User: The target is a pentatricopeptide repeat-containing protein from Solanum.

Target sequence: MEKRISRKARTAYASLISLHTNLQNKDEVFRIWKEMKSIFRKVNDIEYSCIISSLLKQGEFGEAMNLYSEWEAVSVTKDTRIANLILAAYIKPK

Starting nanobody, numbered sequentially: QVQLVESGGGLVQAGGSLRLSCAASESSLRIFLMGWFRQAPGPEREFVATILISSGITYYRNSVKGRFTISRDNAKNTVYLQMNNMKPEDTAVYYCAALAGDRYSSSNYLDYWGQGTQVTVSS

This is the structural model for those sequences.
């Protein structure tokens, strides 16, 4: 029960982040993210990917890097998907 | 205000090796990644390799995979590019780059660049 409820709640938050990313509403994306962190004991790699991707799409590269550093400090795995998001944004022509 | 100083460029025969170094100055800024770009005659700098400073995760341009290796020295804010089995098409000016920003203000995030070092591969 707790596991199913947690998955539904996490999916709802990911959908809200995606919605507000498409609306270019940076402040709401940050508010939703902070609420997620207060509700869940652990934020999974999928949720970090979601917020980092949102911030990169909105041009908030510095904030995306801050969250990458936060994820890196708490991750027990080296999930290359999150690193690839950062690298893909960084290696574009300058 | 991160200063990047490259060294190790020069002339090498095809099939040879060179090792580039890039030292980052001490700074209040957080360096998130460092890497190498190169510019042959033409308008754009092309990506070569990058490393995330805290994790050590690396990424390479496809044409250099297996030949080039990027690494870092945690104590010195220095990255290295080991270039093996070099080819004439590797001839370029190699630029060290860093992505760094103020940990208290994301609006100050910037790309920083070295002056470049010439690498020439003779056939």
């Amino acid at each position: 029960m707790e596991k199913r409820i947690s998955r539904k709640a996490r999916t709802a938050y990911a959908s809200l982040i995606s919605l507000h990313t498409n609306l270019q509403n940076k402040d709401e994306v940050f508010r939703i993210w902070k609420e997620m962190k207060s509700i869940f004991r652990k934020v999974n790699d999928i949720e970090y990917s979601c917020i980092i991707s949102s911030l990169l799409k909105q041009g908030e590269f510095g904030e995306a890097m801050n969250l990458y550093s936060e994820w890196e400090a708490v991750s027990v795995t080296k999930d290359t998907r999150i690193a690839n998001l950062i690298l893909a944004a960084y290696i574009k022509p300058k | 205000q991160v200063q990047l100083v490259e060294s190790g460029g020069g002339l090498v025969q095809a099939g040879g090796s060179l090792r580039l170094s890039c030292a980052a100055s001490e700074s209040s800024l957080r360096i998130f990644l460092m890497g190498w770009f190169r510019q042959a005659p033409g308008p754009e700098r092309e990506f070569v390799a990058t490393i995330l400073i805290s994790s050590g995760i690396t990424y390479y341009r496809n044409s250099v995979k297996g030949r080039f290796t990027i690494s870092r020295d945690n104590a010195k804010n220095t990255v290295y590019l080991q270039m093996n089995n070099m080819k004439p098409e590797d001839t370029a000016v190699y630029y060290c780059a860093a992505l760094a920003g103020d940990r208290y203000s994301s609006s100050n995030y910037l790309d920083y660049w070295g002056q470049g070092t010439q690498v020439t591969v003779s056939s």

Every structure and binding effect discussed here is computed, not measured.

The first mutant is L52T+Y59F+L99H. Binder Leu52 touches target Ala83 and Leu87, Tyr59 touches Leu87 and Ile91, and Leu99 sits against Phe61, Met65 and Tyr90. What happens?

Expert: The calculation disfavors it and finds no reliable pose. Putting polar side chains in place of two leucines probably suits this greasy surface poorly, though no swap is isolated.

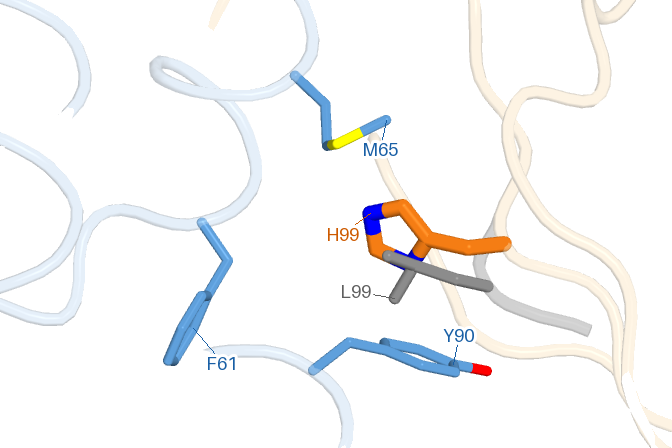
L99H beside target Phe61, Met65 and Tyr90, with the old side chain gray, the new one orange and target residues blue. Dashes in these pictures mark polar contacts in a single prediction; the description keeps to bonds found in a majority of the models.

User: What about S55K+A97R? Binder Ser55 has no steady contact, and Ala97 grazes target Tyr90.

Expert: It is predicted to be neutral, so neither swap is kept. Lys55 only brushes the target. Arg97 lies against target Tyr90 and hydrogen-bonds to it, but framework Phe37 and Trp113 lose target Lys94, perhaps cancelling the gain.

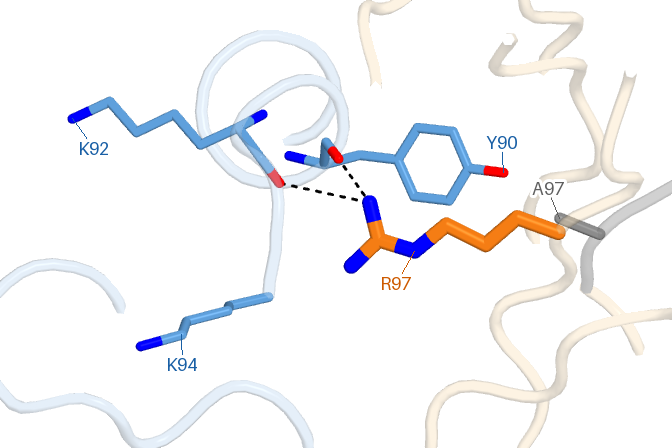
A97R with target Tyr90, Lys92 and Lys94.

User: And L33W+Y59F? Leu33 in CDR1 rests on target Tyr90, and Tyr59 in CDR2 on target Leu87 and Ile91.

Expert: This pair is predicted to be deleterious, and its placement is uncertain. Tryptophan may be too bulky, but Y59F has now appeared in two disfavored mutants and could also contribute.

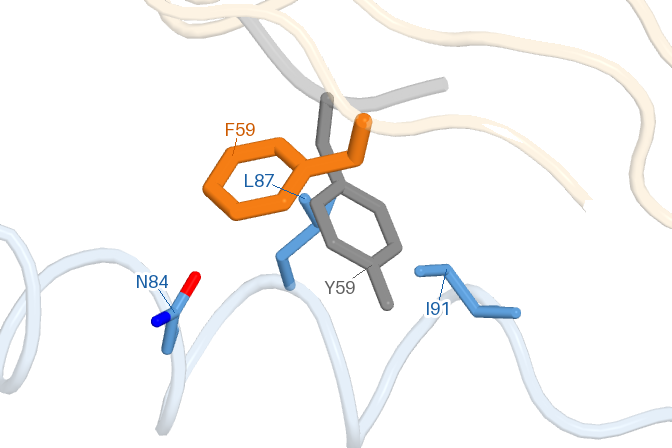
Y59F with target Asn84, Leu87 and Ile91.

User: Next is L33I+D111F. Binder Leu33 meets target Tyr90, while Asp111 in CDR3 forms a salt bridge with target Lys94.

Expert: It is disfavored by the calculation, with no trustworthy pose. Phenylalanine cannot pair with lysine's charge, making D111F the likelier cause.

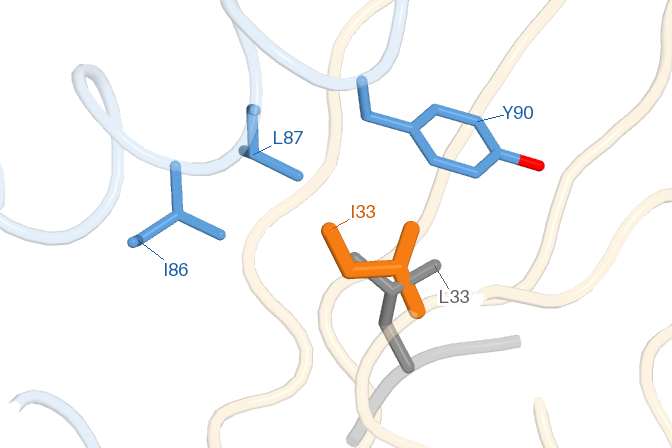
L33I with target Ile86, Leu87 and Tyr90.

User: How does F32Y+Y109W fare? Binder Phe32 contacts target Met65, and Tyr109 contacts target Gly62.

Expert: The predicted effect is neutral, and the starting sequence remains the working design. Tyr32 adds target Tyr68 and Ile86, while Trp109 adds Met65 and a hydrogen bond to Asn66. The extra contacts bring no evident benefit.

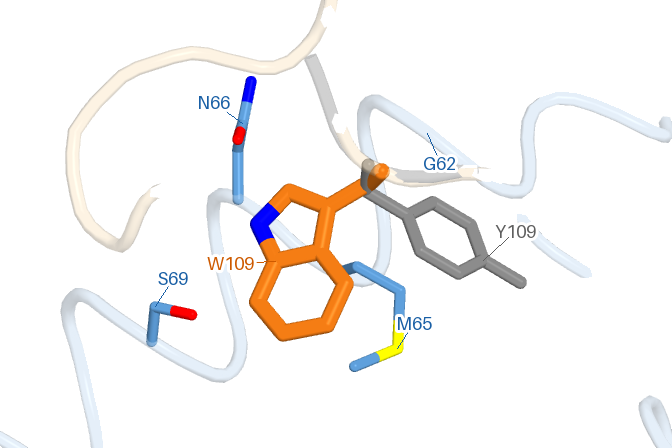
Y109W with target Gly62, Met65, Asn66 and Ser69, the old binder overlaid on the new pose.

User: What about F32Y+L33I? These CDR1 neighbors touch target Met65 and Tyr90, respectively.

Expert: The calculation favors the pair, and both swaps enter the working design. Tyr32 keeps target Met65, while Ile33 spans Leu87 and Tyr90. Binder Thr50 gains target Tyr90, and Ser106 hydrogen-bonds to target Asn66. Branched isoleucine may fit this hydrophobic helix face better, although the credit belongs to the pair.

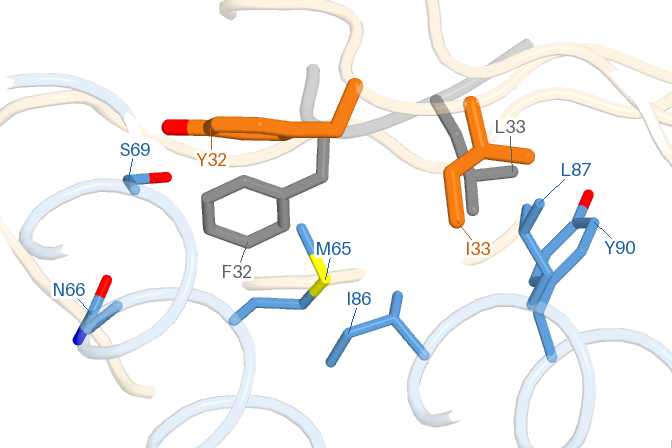
L33I and F32Y with target Met65, Leu87, Tyr90 and their neighbors.

User: And S54H alone? Ser54 in CDR2 hydrogen-bonds to target Glu72.

Expert: This swap is predicted to be beneficial and is carried forward. His54 leans against Glu72, which gains a salt bridge with binder Arg30. Binder Ser107 now hydrogen-bonds to target Glu63, while Ser106 lets go of Asn66. The benefit may come from this rearrangement, particularly the new charge pair.

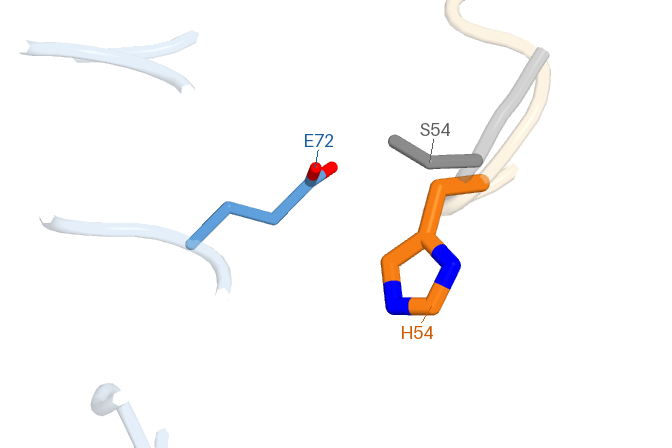
S54H with target Glu72.

User: What does I57F do? Ile57 in CDR2 sits against target Thr80 and Ala83.

Expert: It is predicted to be deleterious. The ring keeps both partners and reaches target Asn84 and Leu87, but binder Ser107 loses its bond to target Glu63. That distant loss may matter, since the local contacts do not explain the result.

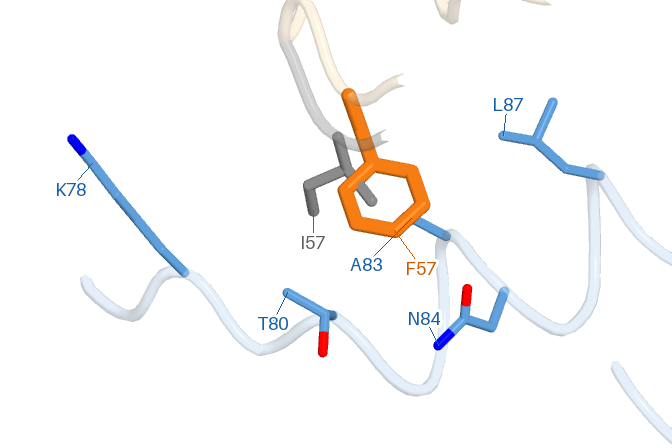
I57F with target Thr80, Ala83, Asn84, Leu87 and Lys78.

User: Next comes T50L+S55R in CDR2. Thr50 touches target Tyr90, and Ser55 now makes a backbone hydrogen bond with target Lys78.

Expert: The calculation strongly disfavors this mutant and cannot place it with confidence. Both side chains grow, so they may be hard to accommodate together in this version of the loop, but there are no contacts to check that against.

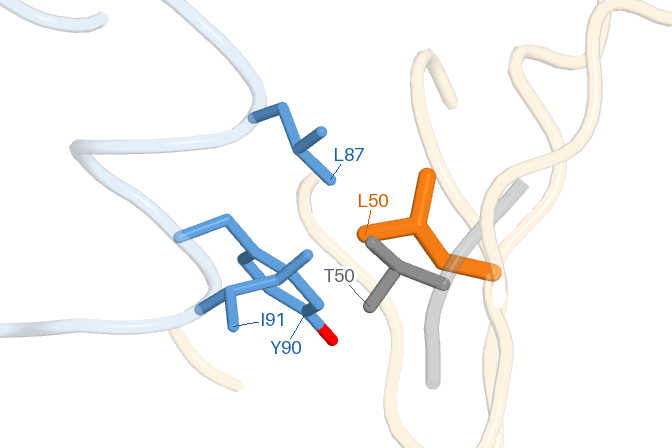
T50L with target Leu87, Tyr90 and Ile91.

User: How about I33L+L52F? Binder Ile33 contacts target Leu87 and Tyr90, and Leu52 contacts target Tyr68, Ala83 and Leu87.

Expert: The prediction is deleterious. Leu33 keeps only Tyr90, and Phe52 trades Leu87 for Ile86. Both positions thus release target Leu87, which suggests that covering this leucine matters.

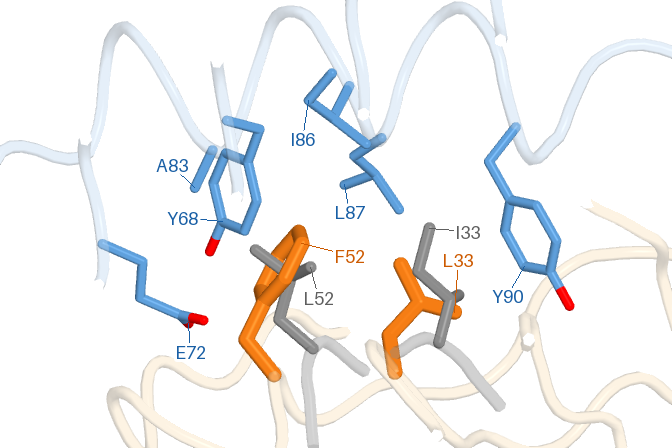
L52F and I33L with target Tyr68, Ala83, Ile86, Leu87, Tyr90 and Glu72.

User: And R30K+I33L? Arg30 in CDR1 pairs with target Glu72, while Ile33 lies across target Leu87 and Tyr90.

Expert: These swaps are predicted to be strongly deleterious. Lys30 preserves the salt bridge, but Leu33 again loses target Leu87. In CDR3, Ser107 loses target Glu63 and Tyr109 loses its packing against Asn66. Two disfavored mutants now share I33L, which points toward isoleucine here without clearing R30K.

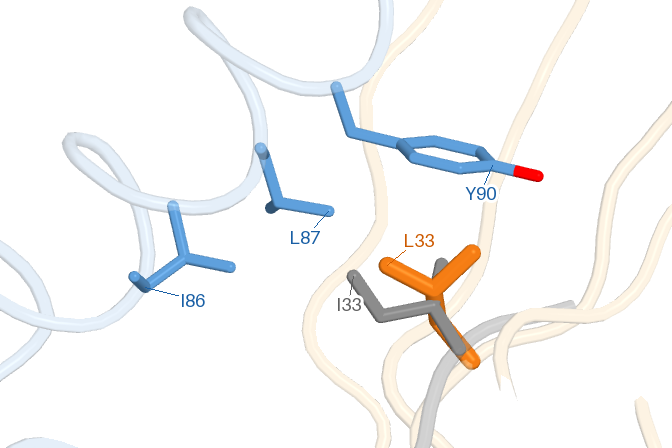
I33L with target Ile86, Leu87 and Tyr90.

User: What about H54K+Y109E? Binder His54 touches target Glu72. Tyr109 covers target Gly62, Met65 and Asn66, and hydrogen-bonds to Asn66.

Expert: It is disfavored by the calculation. Lys54 only skims Glu72 despite their opposite charges, and Glu109 has no lasting partner. Binder Arg30 gains a bond to target Ser69, but Leu99 loses Phe61 and Ser107 loses Glu63. Glutamate probably cannot replace a ring lying flat on the helix.

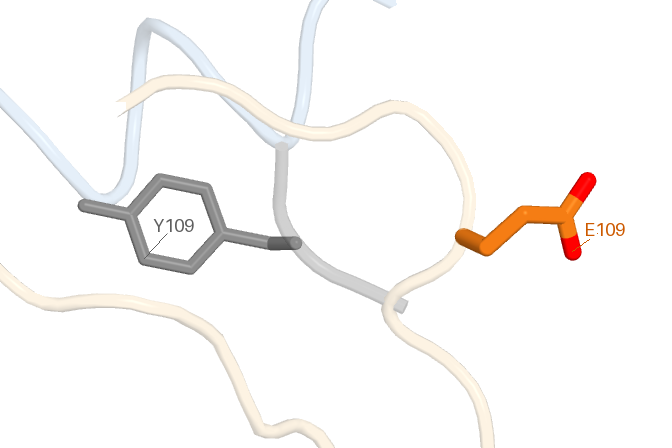
Y109E, with the old binder overlaid on the new pose and no target residue near enough to draw.

User: How does S55R+I57F+Y59R fare? Binder Ser55 has its backbone bond with target Lys78, Ile57 touches Thr80 and Ala83, and Tyr59 touches Leu87 and Ile91.

Expert: The trio is predicted to be beneficial and joins the working design. Arg55 rests against target Trp71 and Glu72 and hydrogen-bonds to the backbone of Glu72, Ser75 and Thr77. Phe57 keeps target Thr80 and Ala83, and Arg59 lies along Leu87 and Ala88. Arginine's reach and multiple donors plausibly suit the backbone carbonyls where the target helix ends. Yet S55R and I57F both appeared in disfavored mutants, so the combination seems to matter.

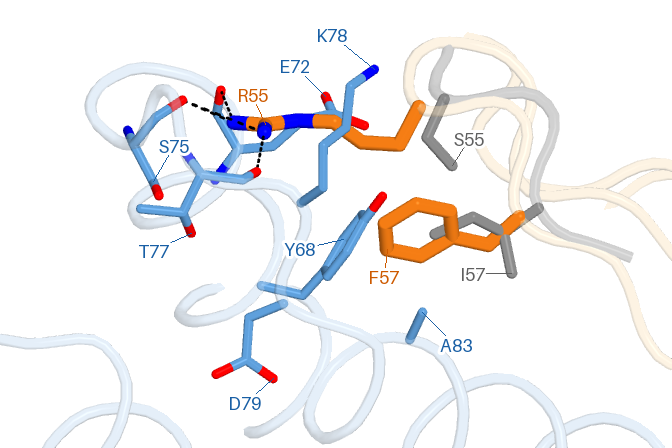
I57F and S55R with target Glu72, Ser75, Thr77, Ala83 and nearby residues.

User: Next is L52Y+R55H+S107A. Binder Leu52 contacts target Tyr68, Ala83 and Leu87, and Arg55 bonds to the target backbone at Glu72, Ser75 and Thr77. Ser107 touches target Gly62 and hydrogen-bonds to Glu63 and Asn66.

Expert: The calculation strongly disfavors it, and no credible pose emerges. Tyrosine may crowd the leucine's site, histidine lacks arginine's reach, and alanine has no hydroxyl to bond with. Any of these could be responsible.

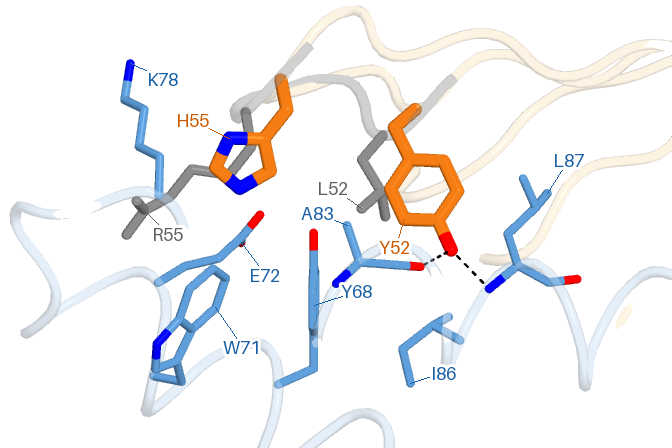
R55H and L52Y with target Tyr68, Trp71, Glu72, Ala83, Leu87 and their neighbors.

User: What about T50L by itself? Binder Thr50 touches target Tyr90.

Expert: It is predicted to be neutral, so threonine stays. Leu50 adds target Leu87 and Ile91, binder Phe57 gains Asn84 and Leu87, and Arg59 gives up Ala88 for a hydrogen bond to Asn84. Leucine seems to fit here without helping, so the earlier result for T50L+S55R probably depended on the surrounding residues.

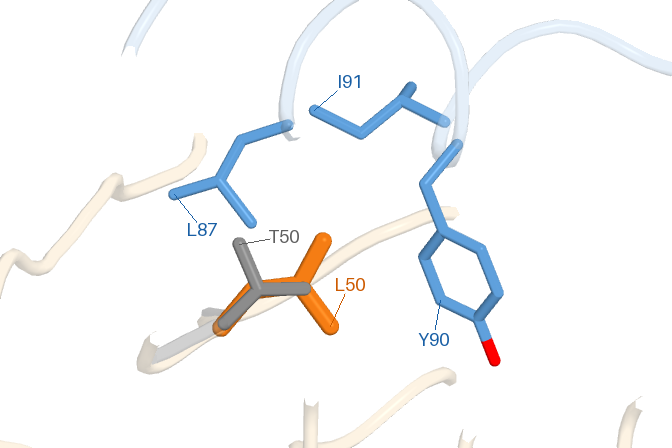
T50L with target Leu87, Tyr90 and Ile91.

User: And L29F+T50L+Y104S? Binder Thr50 meets target Tyr90, while Leu29 and Tyr104 have no steady target contact.

Expert: The calculation shows no real change, and the working design stands. Leu50 again reaches target Leu87, Tyr90 and Ile91. Phe29 and Ser104 stay clear of the target, which probably explains why they add little.

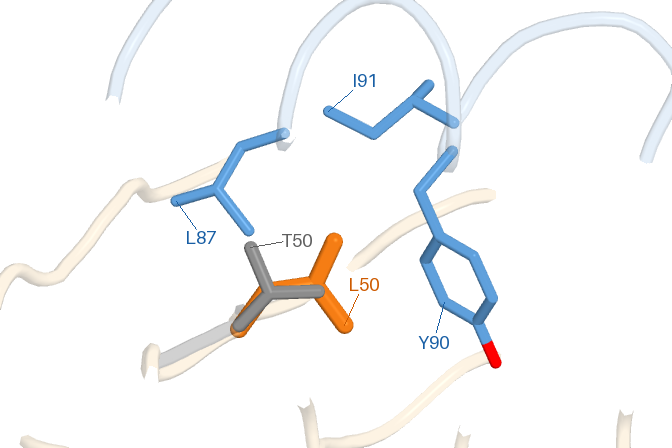
T50L in the triple mutant, with target Leu87, Tyr90 and Ile91.

User: What does H54G+F57G do? Binder His54 leans on target Glu72, and Phe57 on target Thr80 and Ala83.

Expert: It is predicted to be strongly deleterious. Gly54 hardly reaches Glu72, and Gly57 merely grazes target Leu87. Binder Arg30 and Arg55 pick up contacts, but Tyr32 loses target Ser69 and Ser107 loses Glu63. Two glycines remove packing surface and probably make CDR2 floppier.

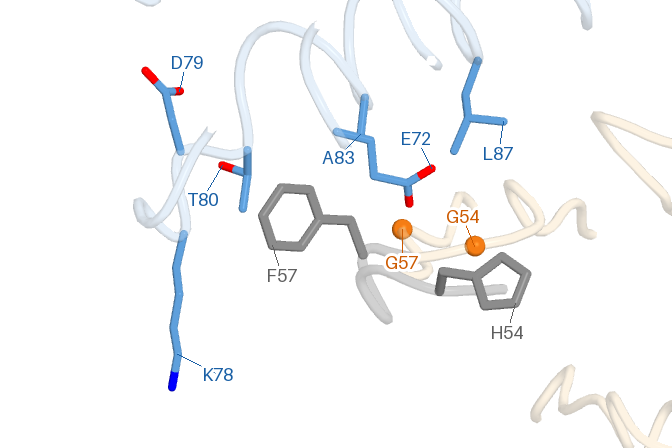
F57G and H54G with target Glu72, Thr80, Ala83, Leu87 and nearby residues.

User: Which design is best overall?

Expert: The one carrying F32Y+L33I+S54H+S55R+I57F+Y59R. The calculation strongly favors it over the start, with moderate confidence in its interface.

Final sequence: QVQLVESGGGLVQAGGSLRLSCAASESSLRIYIMGWFRQAPGPEREFVATILIHRGFTRYRNSVKGRFTISRDNAKNTVYLQMNNMKPEDTAVYYCAALAGDRYSSSNYLDYWGQGTQVTVSS

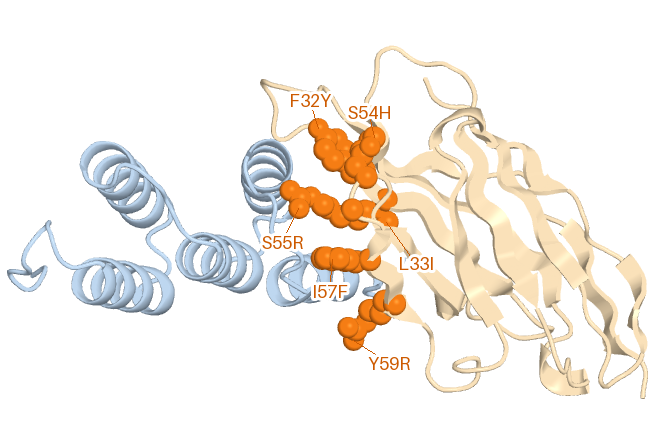
The final complex, with the target pale blue, the binder pale orange and side chains that differ from the start as orange spheres.

User: What does this target want from a binder?

Expert: The predictions favor hydrophobic cover for the target helix bearing Ala83, Leu87, Tyr90 and Ile91. Binder Ile33 and Leu52 supply aliphatic side chains there, flanked by Phe37, Phe47, Phe57 and the long stem of Arg59, while position 50 accepts threonine or leucine in the final background. Around target Met65, the favored design uses binder Leu99 and aromatic rings at 32 and 109.

At the edges, the predictions favor matched polar groups. Binder Arg30 and His54 meet target Glu72, Arg55 bonds to the nearby target backbone, and Asp111 pairs with target Lys94. Binder Ser107 bonds to target Glu63, a link missing from several disfavored mutants.

The swaps to avoid, all inferred from combined mutants, are polar or aromatic replacements for binder Leu52, histidine at 99, leucine or tryptophan at 33, glycines at 54 and 57, and those that remove the ring at 109 or the charge at 111. Extra contacts alone do not ensure a predicted gain, and CDR2 swaps are best judged together.